The target is the Type IV secretion system putative outer membrane lipoprotein BMEII0036 (OmpA-like domain) from Brucella melitensis biotype 1.

Target sequence: WPARPPKQTVNVYFPQDVTVFRPTSAQINQLHTLLWPVPKHINVRGLTDNSCPPPGDTQVARVRALAIYNWLINQGVPASRITISYAPVKDYASNAPLSPGRVLNRRVDIEILRK

Starting antibody Fv, numbered sequentially along each chain: VH: QVQLVQSGAEVKKPGASVKVSCKASGYNFAIHRTHWVRQAPGQGLEWMGYIFPFAGYIKYNEKFKGKATMTSDTSASTAYMELSSLRSDDTAVYYCARARDFNYTYLAYWGQGTTVTVSS VL: DIVMTQSPSTLSASVGDRVTITCKASQSVSWYVAWYQQKPGKAPKLLISDASKLQSGVPSRFSGSGSGTEFTLTISSLQPDDFATYFCQQTLDDSTTFGQGTKLEIK

This is the structural model for those sequences.
């Protein structure tokens, strides 16, 4: 079997105004494959629709990041291996939104580091 | 053990405001949502919204935006709900409640309820 | 807005009866439904989460079933303590909603 890559990112999308994490069976299987054996570190990044979001959007991003964090803890990932951040994606503008309310950035990115 | 204790009953006149408190104990208040639920006399349950203190995030049921204001004091482990411009149809029992776990919204723990009566 | 519609609004039954209360969602909520019991002057009590998961301390005569848009609460053999009002709740989204309630009365 090929060696696992040193860094992998899983994008978790949320419906508008939803902050509870409702993984599909496919998402659960994907995440379990990546979480065991326990990674060296996991970065959980809450994202927004804009590069300069209104304050309310950063609050939503925080809650979504915490939803993913709590789910990871419940799966047995040690808290010491998880870092949470709440920021717009640096490359957000390179994939400019096609319309208001674009869902691609209503997400939490789970970055898994294996080194 | 998880416990939610609410402030006592209030009698108000139309046009006044009221602030209901919900003191939490037995858990880390800041990292759990506190929900508010209304029940008018002889009526069903209406979800009003929740506050999540750590993120400073508040979600209102659209029906209650402009009527209800939710705040919290993390150092006192207390959630507050203020109702403004009271009308007789704001007469109800107001509950605070908490879900069992972060990613759930079924309400496992309830305060005893605070009766607010609005009459001339 | 997901509307939860309960039926019947009022149910008359005798001790020992099997009773069923139905809750219909205006759109699919998967299995994210909870059921509550409420007695006069008291806060609601959570009976069932996730459509069928019985809560600790709830008698086994209570059961829940359903998925998608239709859900049922069943009491297999009604006891005197079970005369109360029952509510369903969708728990899919942050903006949760309750059914209008079903009052279970002595026949």
């Amino acid at each position: 079997w090929p060696a696992r890559p040193p860094k992998q990112t899983v994008n978790v999308y949320f419906p508008q105004d939803v902050t509870v994490f409702r993984p599909t069976s496919a998402q659960i299987n994907q995440l379990h494959t990546l979480l065991w054996p326990v990674p060296k570190h996991i970065n959980v990044r809450g994202l927004t629709d804009n590069s300069c979001p209104p304050p309310g959007d950063t609050q939503v991003a925080r809650v979504r990041a915490l939803a993913i964090y709590n789910w990871l803890i419940n799966q047995g990932v040690p808290a010491s291996r998880i870092t949470i951040s709440y920021a717009p994606v640096k490359d957000y503008a390179s994939n400019a939104p096609l319309s208001p309310g674009r869902v691609l950035n209503r997400r939490v990115d789970i970055e898994i580091l294996r080194k | 053990q998880v416990q939610l204790v609410q402030s006592g009953a209030e009698v108000k006149k139309p046009g006044a405001s009221v602030k209901v408190s919900c003191k939490a104990s037995g858990y880390n208040f800041a990292i759990h949502r506190t929900h508010w639920v209304r029940q008018a006399p002889g009526q069903g349950l209406e979800w009003m919204g929740y506050i999540f203190p750590f993120a400073g995030y508040i979600k209102y049921n659209e029906k209650f935006k402009g009527k209800a204001t939710m705040t919290s004091d993390t150092s006192a482990s207390t959630a507050y709900m203020e109702l403004s411009s009271l009308r007789s149809d704001d007469t109800a029992v107001y509950y605070c409640a908490r879900a069992r776990d972060f990613n759930y919204t079924y309400l496992a723990y309830w305060g005893q309820g605070t009766t607010v009566t609005v009459s001339s | 807005d997901i509307v939860m519609t309960q039926s019947p609004s009022t149910l008359s039954a005798s001790v020992g009866d099997r009773v069923t209360i139905t809750c219909k969602a205006s759109q699919s909520v998967s299995w994210y439904v909870a059921w509550y019991q409420q007695k006069p002057g008291k806060a609601p009590k959570l009976l069932i989460s996730d459509a069928s998961k019985l809560q600790s301390g709830v008698p086994s005569r209570f059961s829940g079933s359903g998925s998608g848009t239709e859900f049922t609460l069943t009491i297999s053999s009604l006891q005197p303590d079970d005369f109360a009002t029952y509510f369903c709740q969708q728990t899919l989204d942050d903006s949760t909603t309750f059914g209008q309630g079903t009052k279970l009365e002595i026949k």

All structures and binding changes described here are computational predictions, not experimental observations.

The first variant is heavy A55H + heavy N103V + light L92Q. Heavy Ala55 grazes target Gln59, Arg62 and Val63, while heavy Asn103 packs against target Phe21 and Ala67 and hydrogen-bonds to their backbones. The main chains of heavy Asn103 and light Leu92 bond to target Arg22. The variant comes out far behind the start in the prediction, with no reliable pose. Valine cannot replace the amide's hydrogen bonds, a plausible cause, though no swap is isolated.

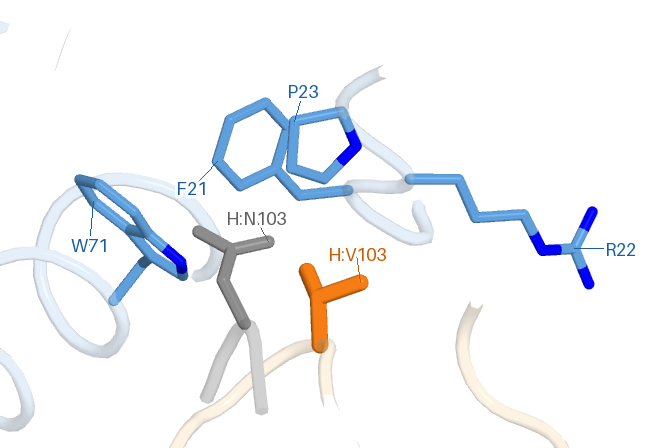
Heavy N103V with target Phe21, Arg22, Pro23 and Trp71, showing the superposed old side chain in gray, the new in orange and the target in blue. The close-ups each come from a single predicted structure, whose polar contacts are dashed; some don't hold up in repeat predictions, and the text doesn't count them.

In heavy G56H + F102E + T105F, the outgoing glycine bonds through its backbone to target Gln59, the phenylalanine lies on target Val63, Leu66, Ala67 and Asn70, and the threonine brushes target Val20. This underperforms badly in silico and cannot be placed confidently. A carboxylate probably suits that largely nonpolar helix face poorly, though the other swaps may contribute.

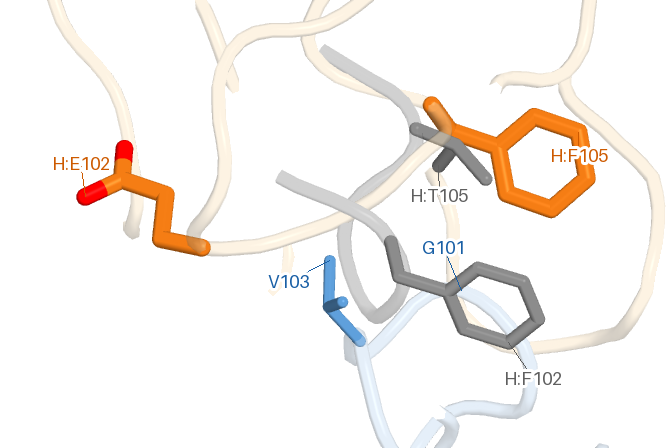
Heavy F102E and T105F, old binder superposed, with target Gly101 and Val103.

Heavy G56D + N103Y alters the glycine bonded to target Gln59 and the asparagine bridging target Phe21 and Ala67. The modelled interface deteriorates sharply, leaving no trustworthy pose. A tyrosine ring may be too large for a spot so close to the target backbone.

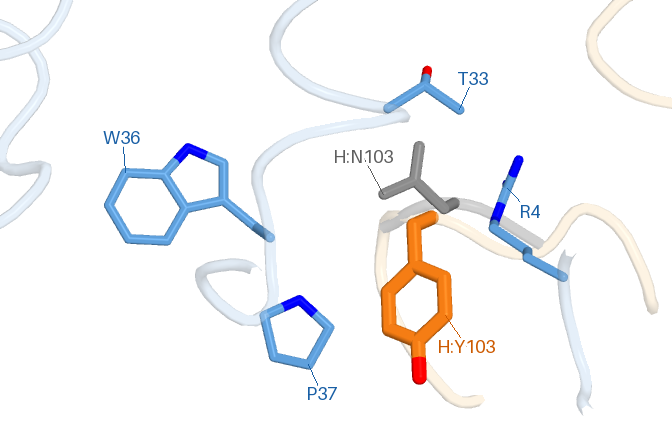
Heavy N103Y, old binder superposed, with target Arg4, Thr33, Trp36 and Pro37.

Heavy R33K replaces a CDR-H1 arginine that hydrogen-bonds to target Thr19. The prediction hardly moves, and the start remains the incumbent. Lysine only skims target Thr19, Val20 and Val63, and the bond from heavy Gly56 to target Gln59 also lapses. The arginine's hydrogen bond appears dispensable.

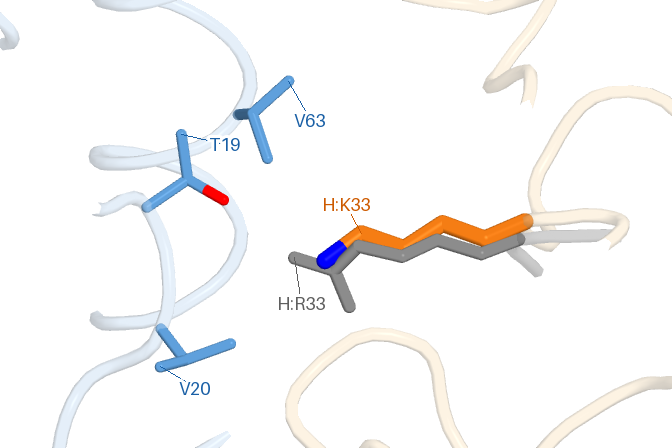
Heavy R33K with target Thr19, Val20 and Val63.

Heavy R33Y puts an aromatic ring in place of that same partner of target Thr19. It falls far behind in the prediction, without a dependable pose. Since lysine is tolerated without the hydrogen bond, the ring's rigid bulk is a likelier problem than the missing bond.

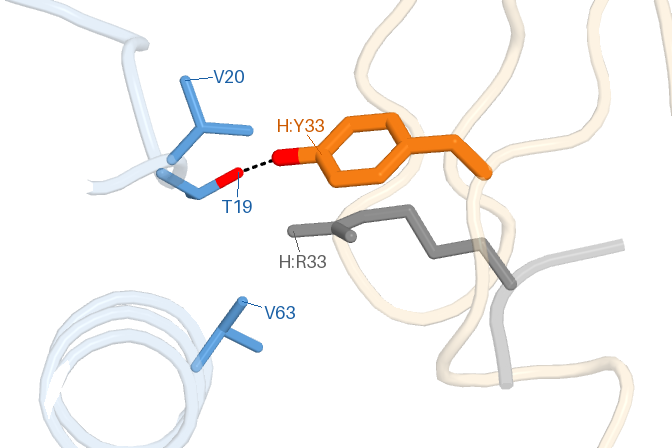
Heavy R33Y with target Thr19, Val20 and Val63.

Light D93T changes a CDR-L3 aspartate that makes only glancing contact with target Val18. The modelled interface improves greatly, and this variant becomes the incumbent. Light Thr93 packs against target Asp17, and heavy Lys59 trades its bond to that residue's backbone for a salt bridge. Heavy Thr105 engages target Val20 and Arg22, while heavy Tyr50 and Tyr57 release target Thr19. Removing a negative charge near target Asp17 probably relieves repulsion and lets it settle against the antibody.

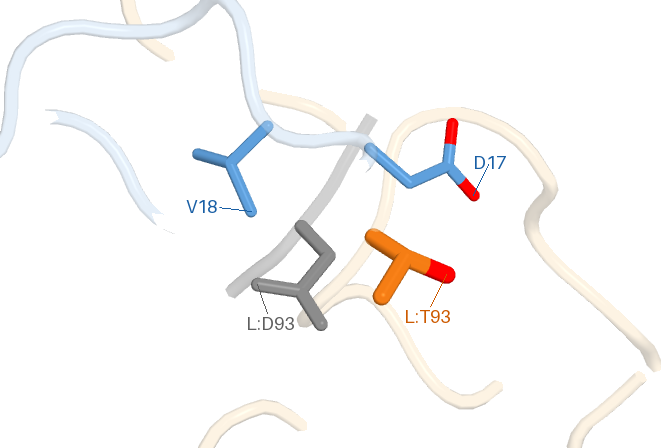
Light D93T with target Asp17 and Val18.

Light L92Y + T93D + S95L reworks the same loop, where the leucine's backbone bonds to target Arg22, the threonine rests on target Asp17 and the serine hydrogen-bonds to it. The variant underperforms the incumbent by a wide margin in silico. Light Tyr92 adds packing on target Arg22, but light Asp93 and Leu95 let go of target Asp17, whose salt bridge to heavy Lys59 breaks. This fits a return of the repulsion, perhaps compounded by losing the serine.

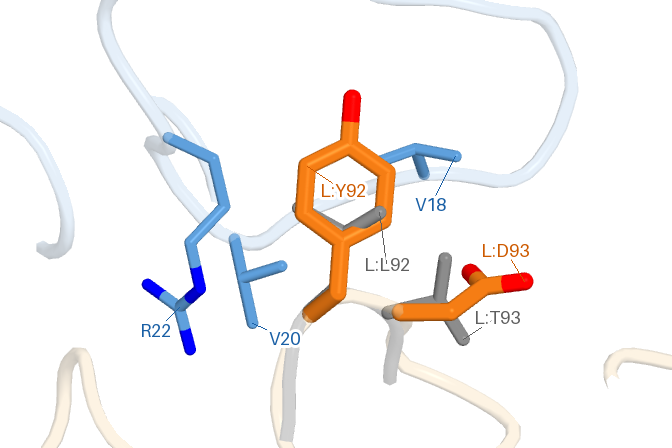
Light L92Y and T93D, old binder superposed, with target Val18, Val20 and Arg22.

Heavy G56D + Y104N exchanges the glycine bonded to target Gln59 and a tyrosine that just reaches target Val20. The prediction is level, so the incumbent stays. Both new residues keep those contacts; heavy Phe54 gains target Tyr69, while heavy Asn103 loses target Phe21 and Ala67. With aspartate tolerated here, N103Y looks the likelier culprit in the earlier pairing.

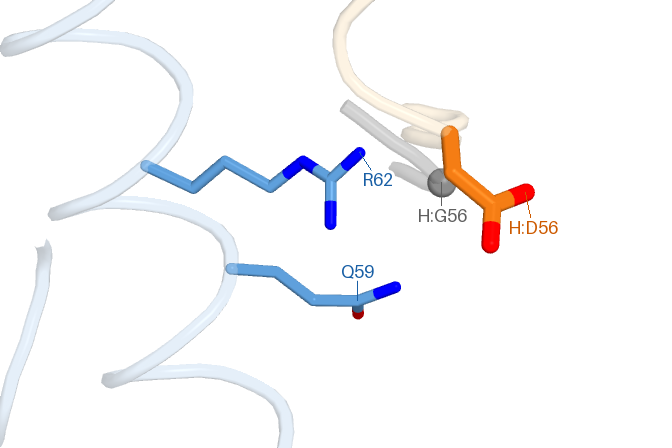
Heavy G56D with target Gln59 and Arg62.

Heavy Y57L swaps a ring lying across target Gln59, Val60 and Val63. It ties with the incumbent in silico and is not kept. Leucine covers the same residues, suggesting that hydrophobic bulk suffices here. Heavy Phe102 gains packing on target Leu66 and Ala67, and heavy Thr105 loses its bond to target Arg22.

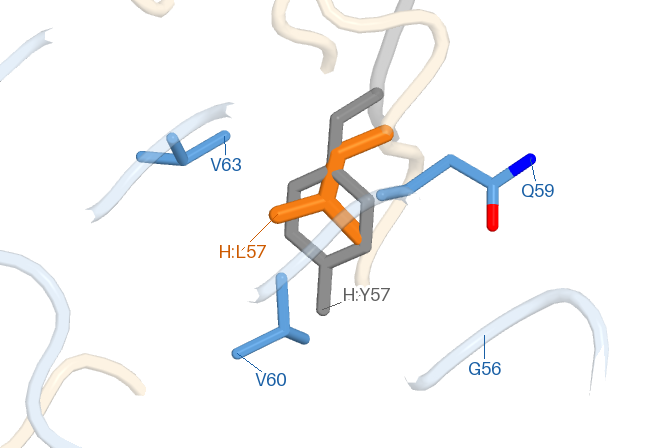
Heavy Y57L with target Gly56, Gln59, Val60 and Val63.

Heavy G56D now comes alone, at the glycine whose backbone bonds to target Gln59. The modelled interface holds about steady, and the incumbent stands. The backbone bond survives, but the carboxylate finds no partner, which may be why it adds nothing. Heavy Phe54 picks up target Tyr69 and Asn70 as heavy Asn103 loses its bond to target Ala67.

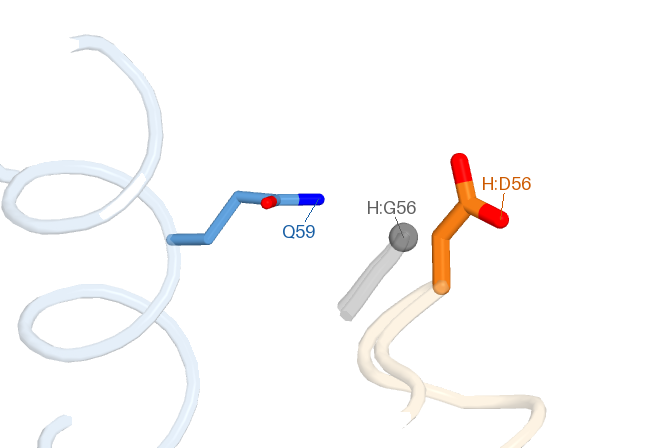
Heavy G56D with target Gln59.

Heavy R33L + heavy T105W + light S95K replaces the arginine bonded to target Thr19, the threonine contacting target Val20 and Arg22, and the serine bonded to target Asp17. It comes out about even in the prediction and is set aside. Tryptophan still covers target Val20, but the leucine and lysine make no lasting contact, and the salt bridge to target Asp17 goes. The pose shifts, bringing heavy Tyr50 to target Thr19 and heavy Ala55 to target Gln59, which may compensate.

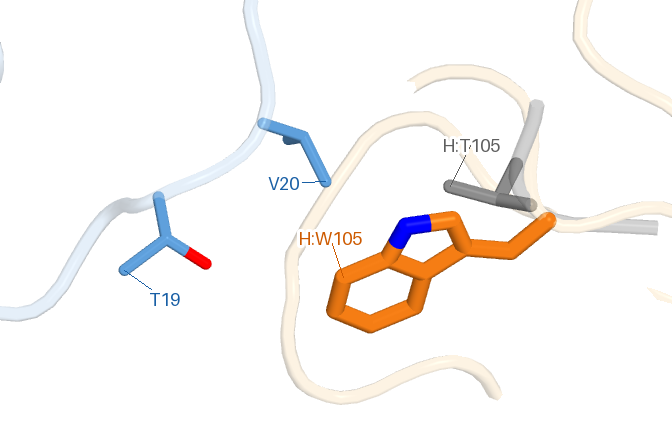
Heavy T105W, old binder superposed, with target Thr19 and Val20.

In heavy I31K + light V33L, the isoleucine grazes target Asn70 and the valine has no consistent target contact. The pair outperforms the incumbent in silico, and both swaps are carried forward. Neither new residue touches the target steadily, so the contacts do not explain the gain.

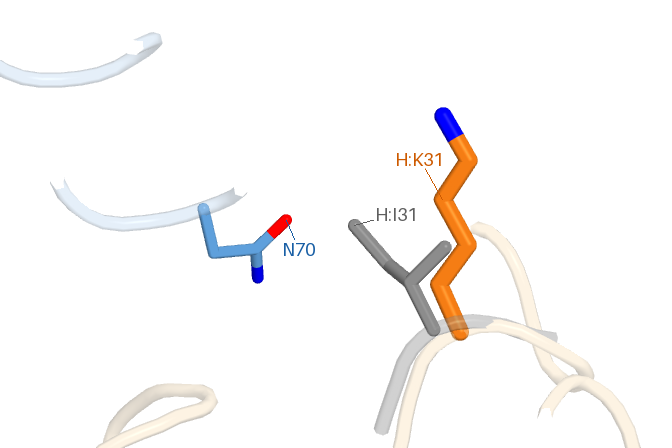
Heavy I31K with target Asn70.

Heavy G56D returns on this background, where the glycine still bonds to target Gln59. The prediction is essentially unchanged, and glycine stays. The aspartate keeps the backbone bond and now forms a salt bridge with target Arg62, but heavy Asn103 comes away from target Phe21 and Ala67. Gain and loss may cancel.

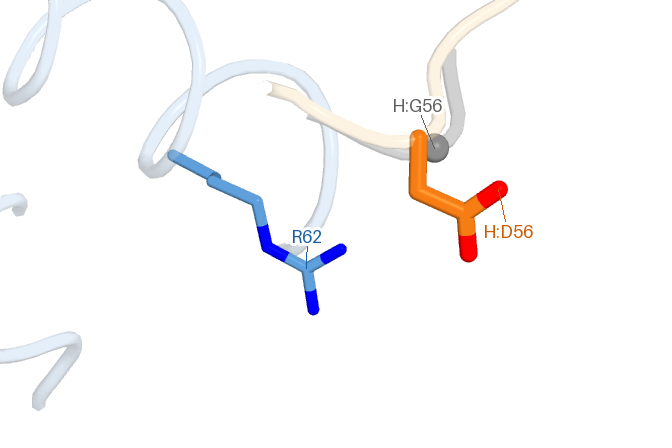
Heavy G56D with target Arg62.

Heavy A55W + heavy F102W + light D94Q spans the site. The alanine sits against target Arg62 and Val63, and the phenylalanine against target Leu66, Ala67 and Asn70. The aspartate lies along target Asp17 to Thr19, close to the former's like charge and hydrogen-bonded to the latter. The modelled interface deteriorates severely, and no convincing pose emerges. The tryptophans may crowd the helix, or glutamine may upset the loop's hydrogen bonds.

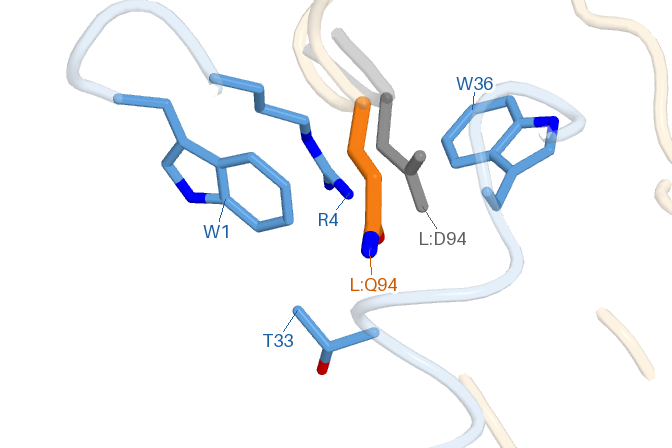
Light D94Q, old binder superposed, with target Trp1, Arg4, Thr33 and Trp36.

Heavy F52V + G56D + T105L changes a phenylalanine resting on target Val63 and Leu66, the glycine at target Gln59, and the threonine contacting target Val20 and Arg22. It comes out ahead in the prediction and becomes the incumbent. Valine scarcely reaches the helix, aspartate pairs with target Arg62, and leucine offers target Val20 a nonpolar partner. Heavy Lys31 now meets target Leu66, heavy Arg33 and Tyr50 gain bonds to target Thr19, and the charge of light Asp94 no longer crowds target Asp17. G56D alone was neutral, so the benefit probably involves one or both of its companions.

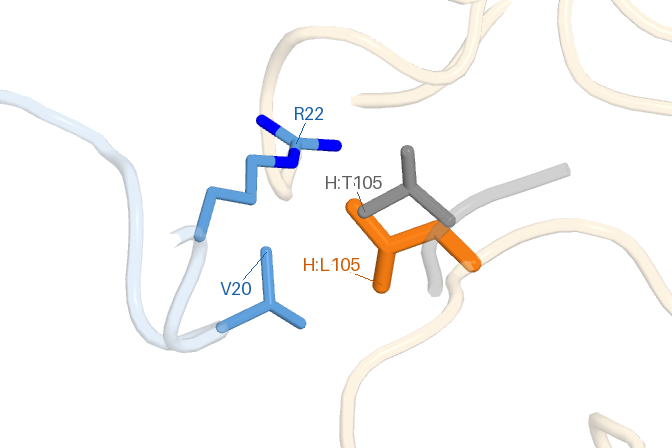
Heavy T105L with target Val20 and Arg22.

Heavy V52N + N103I replaces the valine skimming target Val63 and Leu66 and the asparagine bonded to the backbones of target Phe21 and Ala67. In silico it underperforms heavily, and its placement is uncertain. Isoleucine has no side-chain hydrogen bonds to offer, which again points to heavy position 103, although V52N may share the blame.

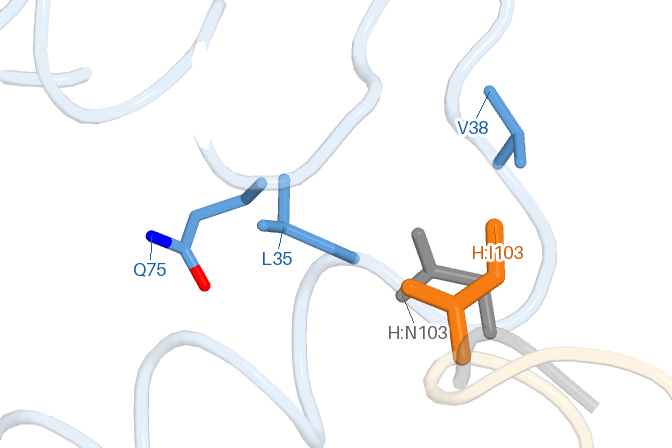
Heavy N103I, old binder superposed, with target Leu35, Val38 and Gln75.

Heavy F54V + K59H + F102M removes, respectively, a ring on target Leu66 and Ile84, the salt bridge to target Asp17, and a ring on target Val63, Leu66, Ala67 and Asn70. The variant draws level in the prediction and is not adopted. Valine only brushes target Leu66, but histidine hydrogen-bonds to target Asp17 and methionine covers target Leu66 and Asn70. New contacts from heavy Asp101 and Asn103 to target Asn70 may offset the lost packing.

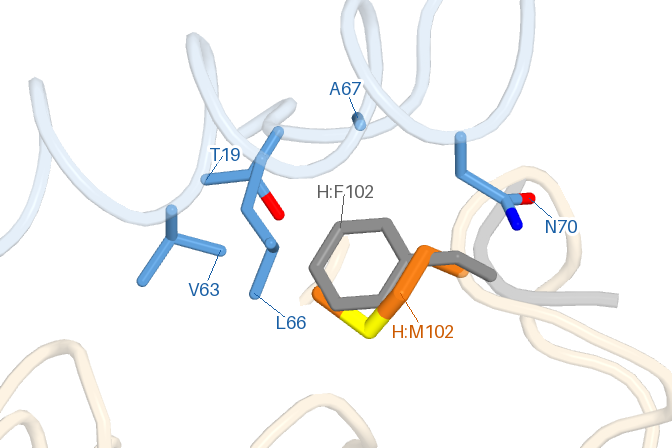
Heavy F102M with target Thr19, Val63, Leu66, Ala67 and Asn70.

The best design overall carries heavy I31K + F52V + G56D + T105L and light V33L + D93T. It comes out far ahead of the start in the prediction, with a confidently modelled interface.

Final sequence: VH: QVQLVQSGAEVKKPGASVKVSCKASGYNFAKHRTHWVRQAPGQGLEWMGYIVPFADYIKYNEKFKGKATMTSDTSASTAYMELSSLRSDDTAVYYCARARDFNYLYLAYWGQGTTVTVSS VL: DIVMTQSPSTLSASVGDRVTITCKASQSVSWYLAWYQQKPGKAPKLLISDASKLQSGVPSRFSGSGSGTEFTLTISSLQPDDFATYFCQQTLTDSTTFGQGTKLEIK

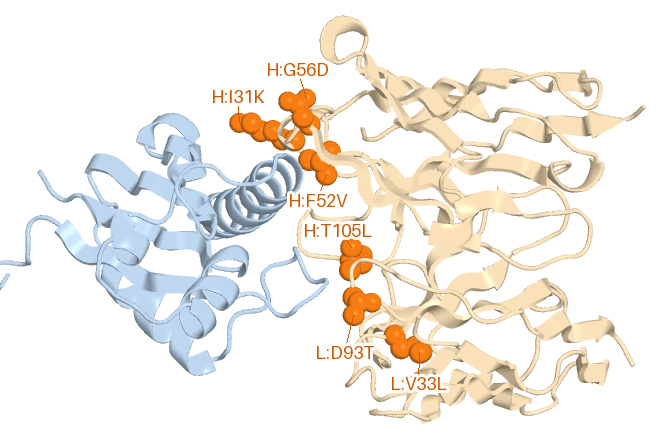
The final complex, with the target pale blue, the binder pale orange and side chains that differ from the start as orange spheres.

Along the target loop from Asp17 to Arg22, the predictions favor mostly polar partners. Target Asp17 is best met by neutral light Thr93, the hydroxyl of light Ser95 and a donor such as heavy Lys59. Light Asp94 and heavy Arg33 and Tyr50 bond to target Thr19, the light CDR-L3 backbone holds target Arg22, and heavy Leu105 covers target Val20. Heavy Asn103 links loop and helix with a small amide, and every variant replacing it falls far behind, though always alongside other swaps.

On the target helix, the predictions favor hydrophobic side chains of moderate size: tyrosine or leucine at heavy 57, and phenylalanine, or possibly methionine, at heavy 102. Heavy Asp56 can pair with target Arg62 but brings no predicted gain alone. The clearest things to avoid are an acid at light 93 and tyrosine at heavy 33; combined swaps also argue against glutamate or tryptophan at heavy 102.